Minibinder variants against a putative nickel-responsive regulator

The target is a putative nickel-responsive regulator from bacteria. Its site consists mainly of beta strands and their adjoining loops.

Target sequence: MAPNNSGSSELTRFSIAVPEDLLRAFDAQIARRGDAANRSEAIRDLIRASLVKEDERTPDAEVIGSLTMIYDHHTGDLTRRLDEVQHDYALEIVSTMHVHLDHHNCLEILALKGRGERVYELADRLLGLRGVHHGELTCAATDQSLDL

Starting binder, a helical design of 84 residues: SSSAEMLRKAEEFLRRLEEDPDVLGEYGFTREVYRRMARRLAAQGMSGSEEELVDFLERSAYEAAYRVVRRHVEELRRRLRRAQ

Predicted structure:
Amino acid sequence: MAPNNSGSSELTRFSIAVPEDLLRAFDAQIARRGDAANRSEAIRDLIRASLVKEDERTPDAEVIGSLTMIYDHHTGDLTRRLDEVQHDYALEIVSTMHVHLDHHNCLEILALKGRGERVYELADRLLGLRGVHHGELTCAATDQSLDL
Amino acid sequence: SSSAEMLRKAEEFLRRLEEDPDVLGEYGFTREVYRRMARRLAAQGMSGSEEELVDFLERSAYEAAYRVVRRHVEELRRRLRRAQ
Repeated sequence: MAPNNSGSSELTRFSIAVPEDLLRAFDAQIARRGDAANRSEAIRDLIRASLVKEDERTPDAEVIGSLTMIYDHHTGDLTRRLDEVQHDYALEIVSTMHVHLDHHNCLEILALKGRGERVYELADRLLGLRGVHHGELTCAATDQSLDL
Repeated sequence: SSSAEMLRKAEEFLRRLEEDPDVLGEYGFTREVYRRMARRLAAQGMSGSEEELVDFLERSAYEAAYRVVRRHVEELRRRLRRAQ
């Protein structure tokens, strides 16, 4: 399958479907870096970066943080879905606040505290809802320094 | 209710965030809220003083709000340029 480069580092091949305009932009980004990196190397770097992010999550540790998102509360039944998810995580949600930017869009900030697995799961569920335009979770585990 | 009005309102909120780091307190994210959370964390052995924890939470919420609103403004600007 993937070429064997010796040792324990064997390569596996797979295929993906990517929109043409996205792939073109990605290729242009690779070329601008000025290294000899190809798509395979760039994708491996992205996978490694994603796995480092996952390792930095501490699912068994207590975390604190905030989740910020902008959403169109008129999208389908988004309001109902938001209520359901937040109800499922009521113990982790310390405080919420809403700012109405216009007739459609709300900025919502959730202050969160709880087991990392729960807090990360909550963020993933909320930010994955259709109608959520942008969002960001900022948090730290209780056994880590809060210095950034 | 036009796209231009949505952009104008989002730009005004972004400006408020830039000019007043305490603006989120007007919406309920007060220092007291952050202090309650910090006290729970201190009981769990989190490093740092209560005031350091409060400052971290307040700063993190403000910085995230700024970044998220800025991205929203940029997206609205892009959509309006395409509509022209």

All structures are computed, and each effect reflects a model's assessment of the interface rather than a measurement. Each binder mutant is built on and compared with the reference, the best design so far, which is initially the starting binder.

Carrying M37->R + R40->K + R67->V, the binder is predicted to bind far worse than the reference. In the reference, M37 rests against target I64, V94 and A111, R40 lies along target K113, and R67 forms a salt bridge with target E136. The mutant cannot be placed reliably. Both the charge introduced at a nonpolar patch and the loss of the salt bridge may contribute.

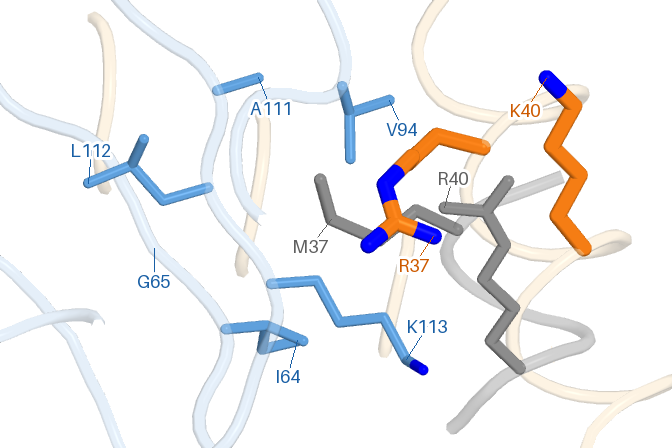
M37->R and R40->K near target I64, V94, A111 and K113, with old side chains gray, new ones orange and target residues blue. Only one of the repeated predictions is pictured each time, with dashes for its possible hydrogen bonds; only those that persist from model to model count as bonds in the text.

The binder with K9->R + F29->H + A61->Y is a predicted hit comparable to the reference. R9 keeps target D102 but loses L101. F29 spans target T96, M97, I109, L110 and A111, whereas H29 retains only M97. Meanwhile Y61 reaches target I109 and A111, perhaps offsetting that loss. The reference stays.

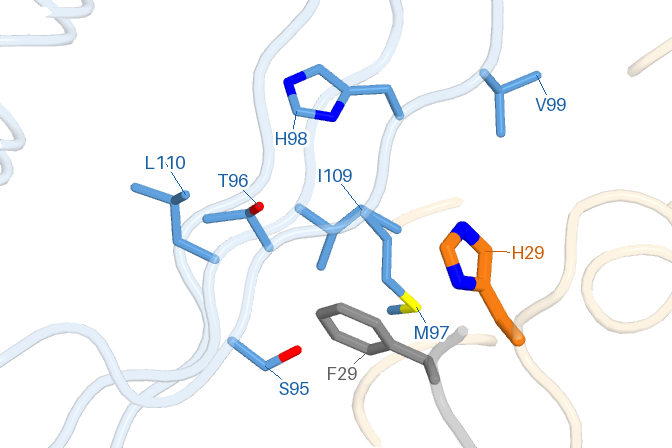
F29->H beside target T96, M97 and I109.

The K9->E + F56->I + V68->I mutant is expected to bind far less tightly than the reference. Its position on the target is uncertain. E9 would bring a negative charge near target D102, while the isoleucines alter side chains that meet target I64 and A140 (F56) and target T68 and I70 (V68). These effects cannot be separated here.

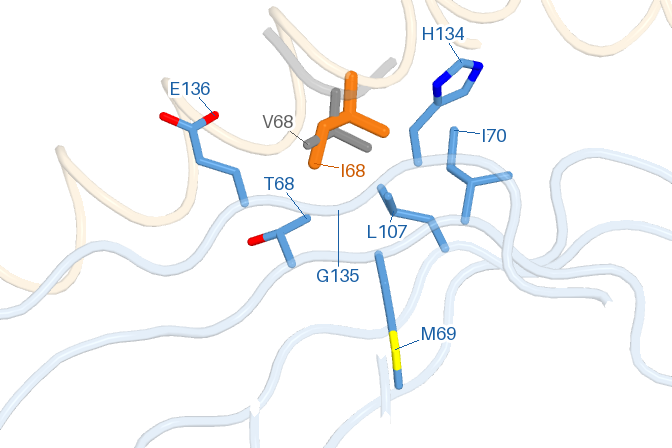
V68->I among target T68, I70 and H134.

F56->V on the binder leaves predicted binding flat against the reference. The phenyl ring touches target I64, A140, L146 and L148, while valine reaches only L146. Binder V33 gains contact with target S95. The full ring appears dispensable, but the substitution is not kept.

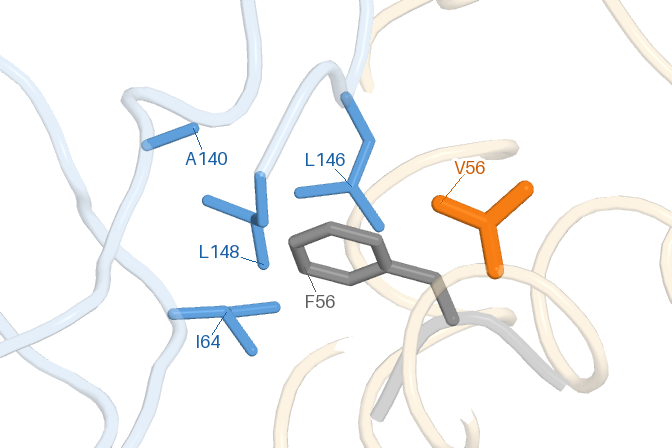
F56->V facing target I64, A140, L146 and L148.

When introduced into this binder, F56->I impairs predicted binding. No dependable arrangement emerges to show what becomes of the ring's contacts. Since the smaller, similarly branched valine is tolerated, neither lost bulk nor branching alone explains the result.

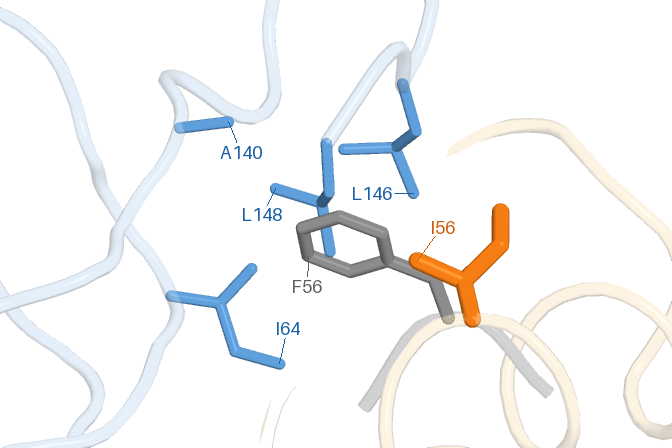
F56->I with target I64, A140, L146 and L148.

If F56->K + R71->E + H72->L is made, the binder is expected to bind far worse. The model finds no trustworthy placement. Lysine brings charge to the ring's nonpolar surroundings, and the other substitutions change two neighbors of target H134, so several causes are plausible.

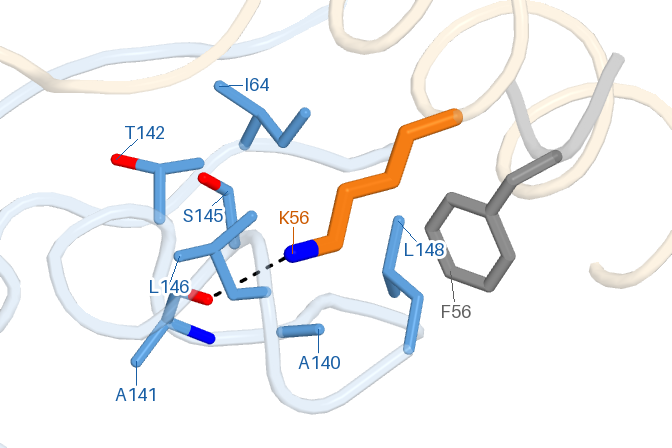
F56->K near target I64, A140 and L146.

Carrying H72->T alone, the binder is computed to bind far worse than the reference. H72 sits against target I70 and H134. The shorter threonine may fill this space poorly, though the mutant's geometry is too uncertain to confirm it.

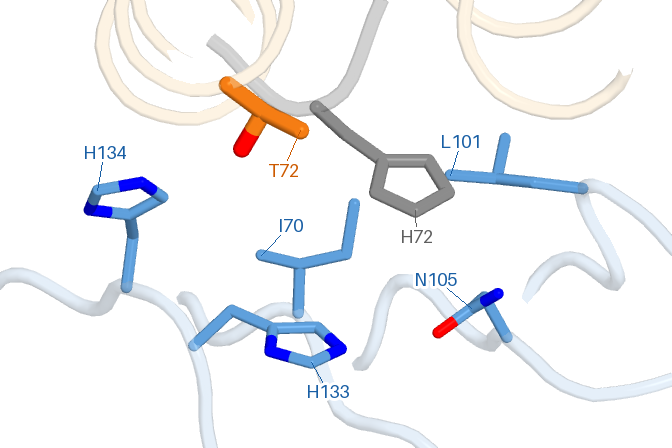
H72->T beside target I70, N105 and H134.

The binder with Y27->L + G45->Y + F56->L is a far weaker predicted hit than the reference. It gives up aromatic rings against target M97 and V99 (Y27) and around target I64 and L146 (F56). Binder G45 has no consistent target partner, but glycine may help its loop turn. Without a credible complex, the cause stays open.

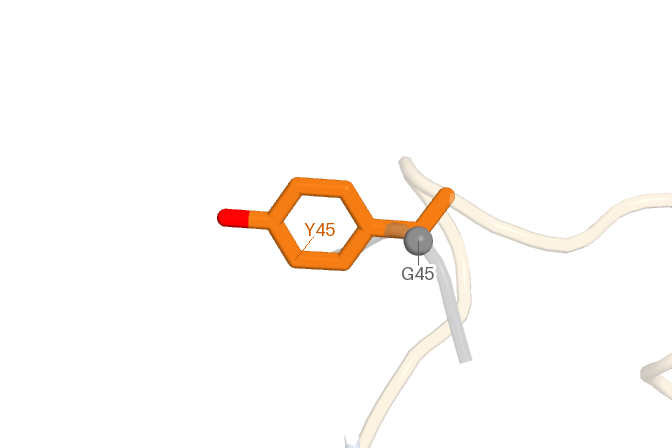
G45->Y, with the mutant laid onto the earlier design's pose and no target residue close enough to draw.

The H72->Q mutant is expected to bind about as well as the reference. Glutamine preserves contact with target I70 and H134, adds H133, and hydrogen-bonds to target N105 and H134. Set beside threonine, this suggests that the position suits a polar side chain with enough reach. The reference keeps H72.

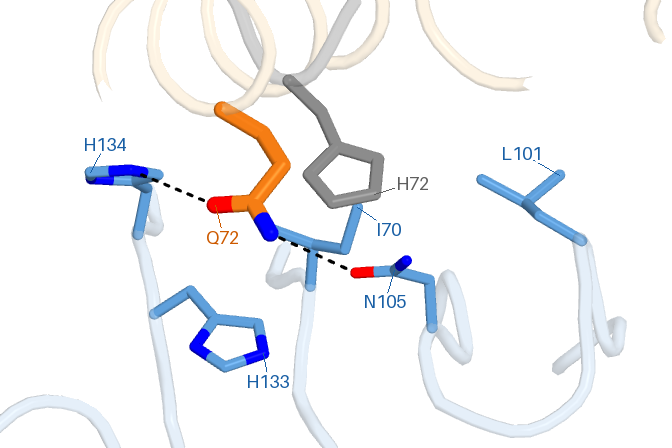
H72->Q among target I70, N105, H133 and H134.

F56->Y on the binder moves predicted binding up from the reference. The ring still lies against target I64, L146 and L148, and tyrosine adds a hydrogen bond to the backbone of target A140. A hydroxyl that finds a partner while the ring stays packed probably explains the gain. This mutant becomes the reference.

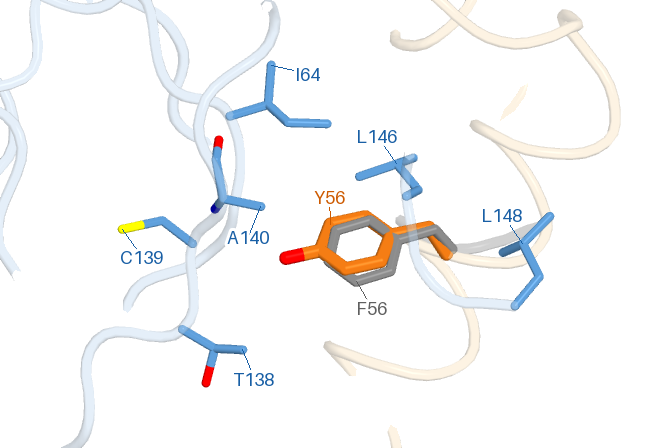
F56->Y next to target I64, A140, L146 and L148.

When introduced into this binder, Y56->F + S60->M + A61->F greatly improves predicted binding. Position 56 surrenders its hydrogen bond. However, M60 settles against target T138, which serine only grazes, and F61 covers target S66, I109 and A111, where alanine makes little contact. The larger side chains probably fill space over the strands, though their separate shares are unknown. All three substitutions pass into the new reference.

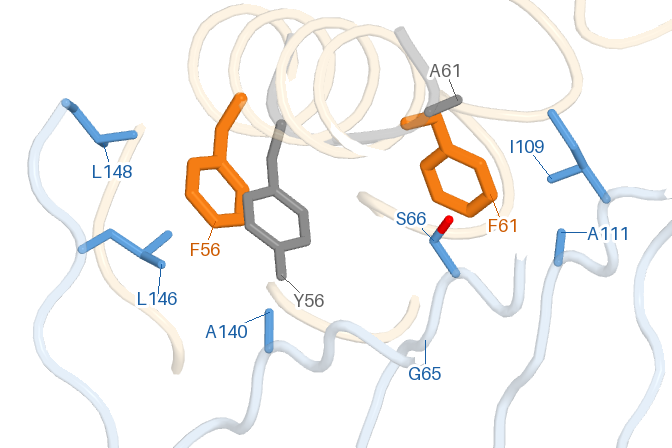
Y56->F and A61->F with target S66, I109, A111, A140 and L146.

If L53->V + F56->K + A64->Y is made, the binder is predicted to bind far worse. Position 53 only brushes target L146 either way, and K56 keeps target L146 but loses A140. Y64 presses against target E136, T138 and L148, while binder V68 loses target H134. Charge at 56 or crowding at 64 could be responsible.

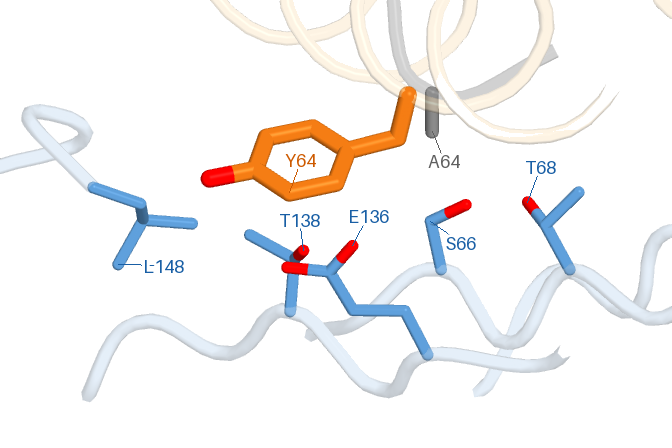
A64->Y near target E136, T138 and L148.

Carrying M6->S, the binder is modelled to bind much like the reference. Methionine leans on target loop residues D102 and H104, whereas serine hydrogen-bonds to D102. Trading packing for a polar bond seems roughly even here, and M6 stays.

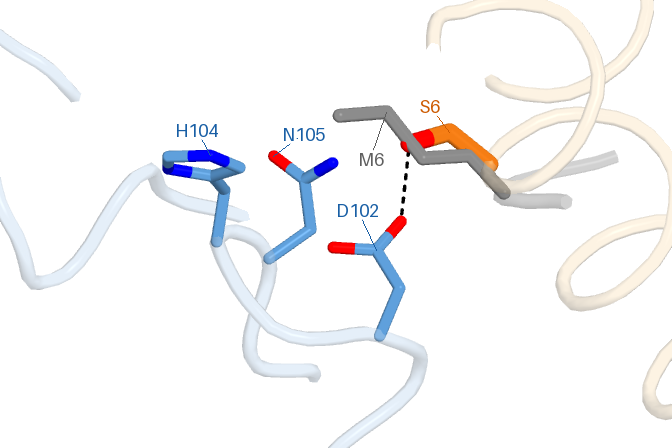
M6->S beside target D102, H104 and N105.

The binder with F61->Q is a far weaker predicted hit than the reference. Glutamine hydrogen-bonds to target S66 and T68 and still touches I109, but loses A111. Binder F29 also parts from target S95 and T96. Polar bonds apparently cannot replace a broad nonpolar ring here, which supports an important role for F61.

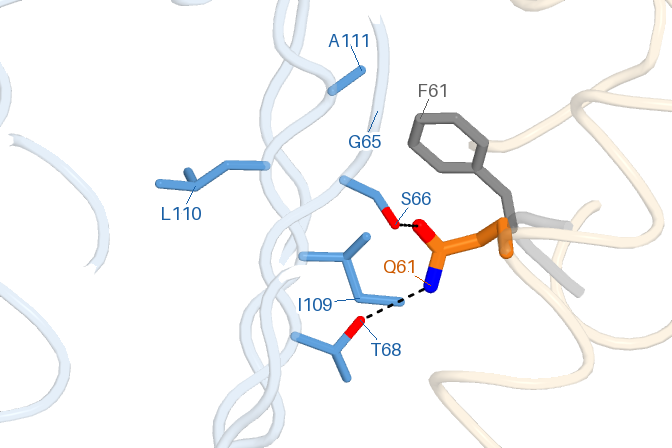
F61->Q over target S66, T68, I109 and A111.

The M6->E + E52->A + V69->I mutant is expected to bind less tightly than the reference. E6 hydrogen-bonds to target N105 but sits near the like charge of target D102. A52 loosens contact with target L148, and position 69 switches from target L107 to L101. Binder R40 also loses its salt bridge to target E62, so repulsion is only one candidate cause.

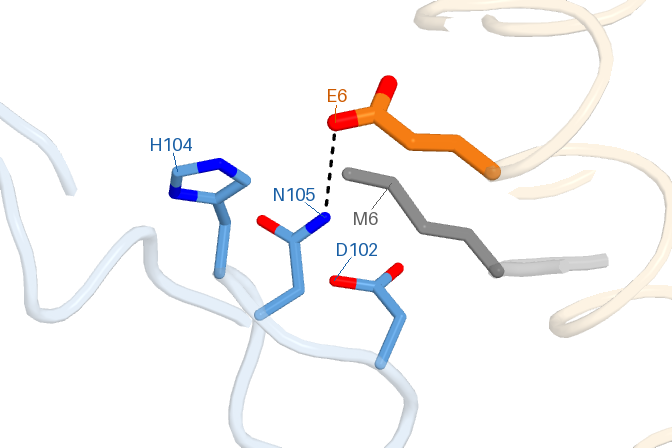
M6->E near target D102, H104 and N105.

L41->I on the binder sends predicted binding down from the reference. Isoleucine retains leucine's contact with target I64 and adds K113. Elsewhere, binder L24 loses target I109, and binder F29 loses target S95 and A111. Branching closer to the backbone may shift the binder at the expense of this packing.

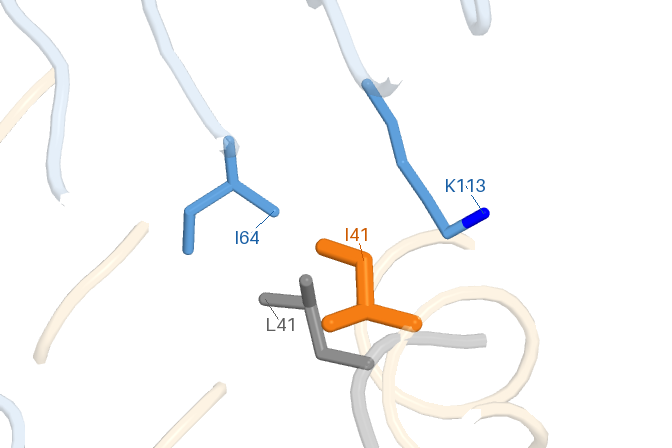
L41->I by target I64 and K113, with the old binder laid onto the new pose.

When introduced into this binder, V33->L improves predicted binding. From the third helix, valine scarcely reaches target S95, while the longer leucine rests against it, plausibly closing a small gap. Binder V68 gains target G135, and binder M37 loses target V94. This mutant becomes the reference.

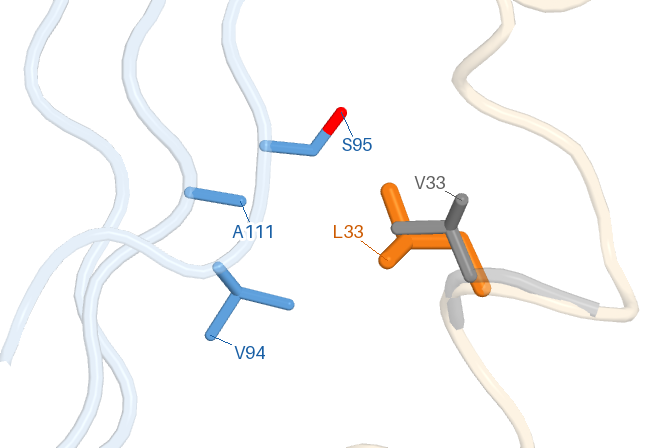
V33->L beside target V94, S95 and A111.

If R71->N + H72->T + E75->T is made, the binder is expected to bind worse. N71 lacks arginine's salt bridge to target E136. T72 still touches target I70 and H134 but loses the hydrogen bond to H134, and T75 keeps its contact with that residue. The missing polar bonds are a likely cause, though no single substitution is isolated.

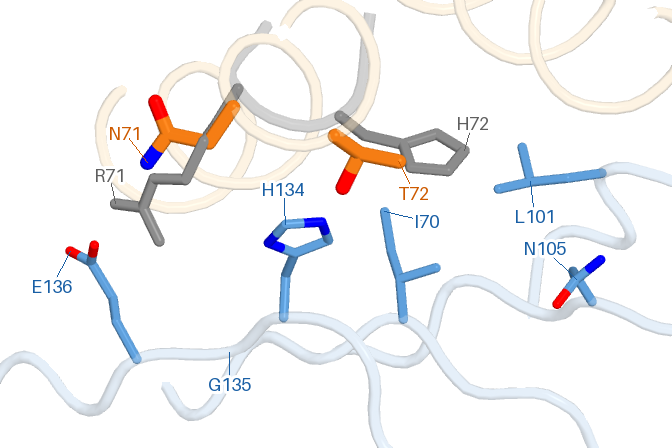
H72->T and R71->N near target I70, H134 and E136.

The best design overall carries V33->L + S60->M + A61->F, with phenylalanine back at 56. It is predicted to bind far better than the start, and its interface is modelled with confidence.

Final sequence: SSSAEMLRKAEEFLRRLEEDPDVLGEYGFTRELYRRMARRLAAQGMSGSEEELVDFLERMFYEAAYRVVRRHVEELRRRLRRAQ

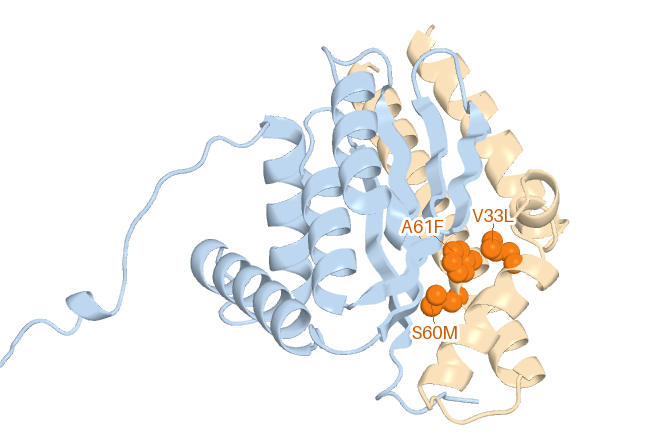
The whole final complex, with the target pale blue, the binder pale orange and side chains that differ from the start as orange spheres.

For this target, the predictions favor broad nonpolar coverage of the strands. Binder F29 and F61 lay rings over target I109 and A111, with L33 reaching target S95 and M60 target T138. Binder M37 and L41 cover target I64, and leucine is preferred to isoleucine at 41. At binder position 56, phenylalanine serves, and tyrosine does better in the starting background, though it is untested alongside M60 and F61.

Around this core, the predictions favor long polar side chains: histidine or glutamine at binder position 72 beside target H134 and, judging only from combined substitutions, arginines at 67 and 71 facing target E136. Binder position 6 accepts methionine or serine. The single substitutions argue against glutamine at 61, threonine at 72 and isoleucine at 41 or 56. With less certainty, the combined ones argue against positive charge at binder positions 37 and 56, a bulky ring at 64, and acidic side chains near target D102.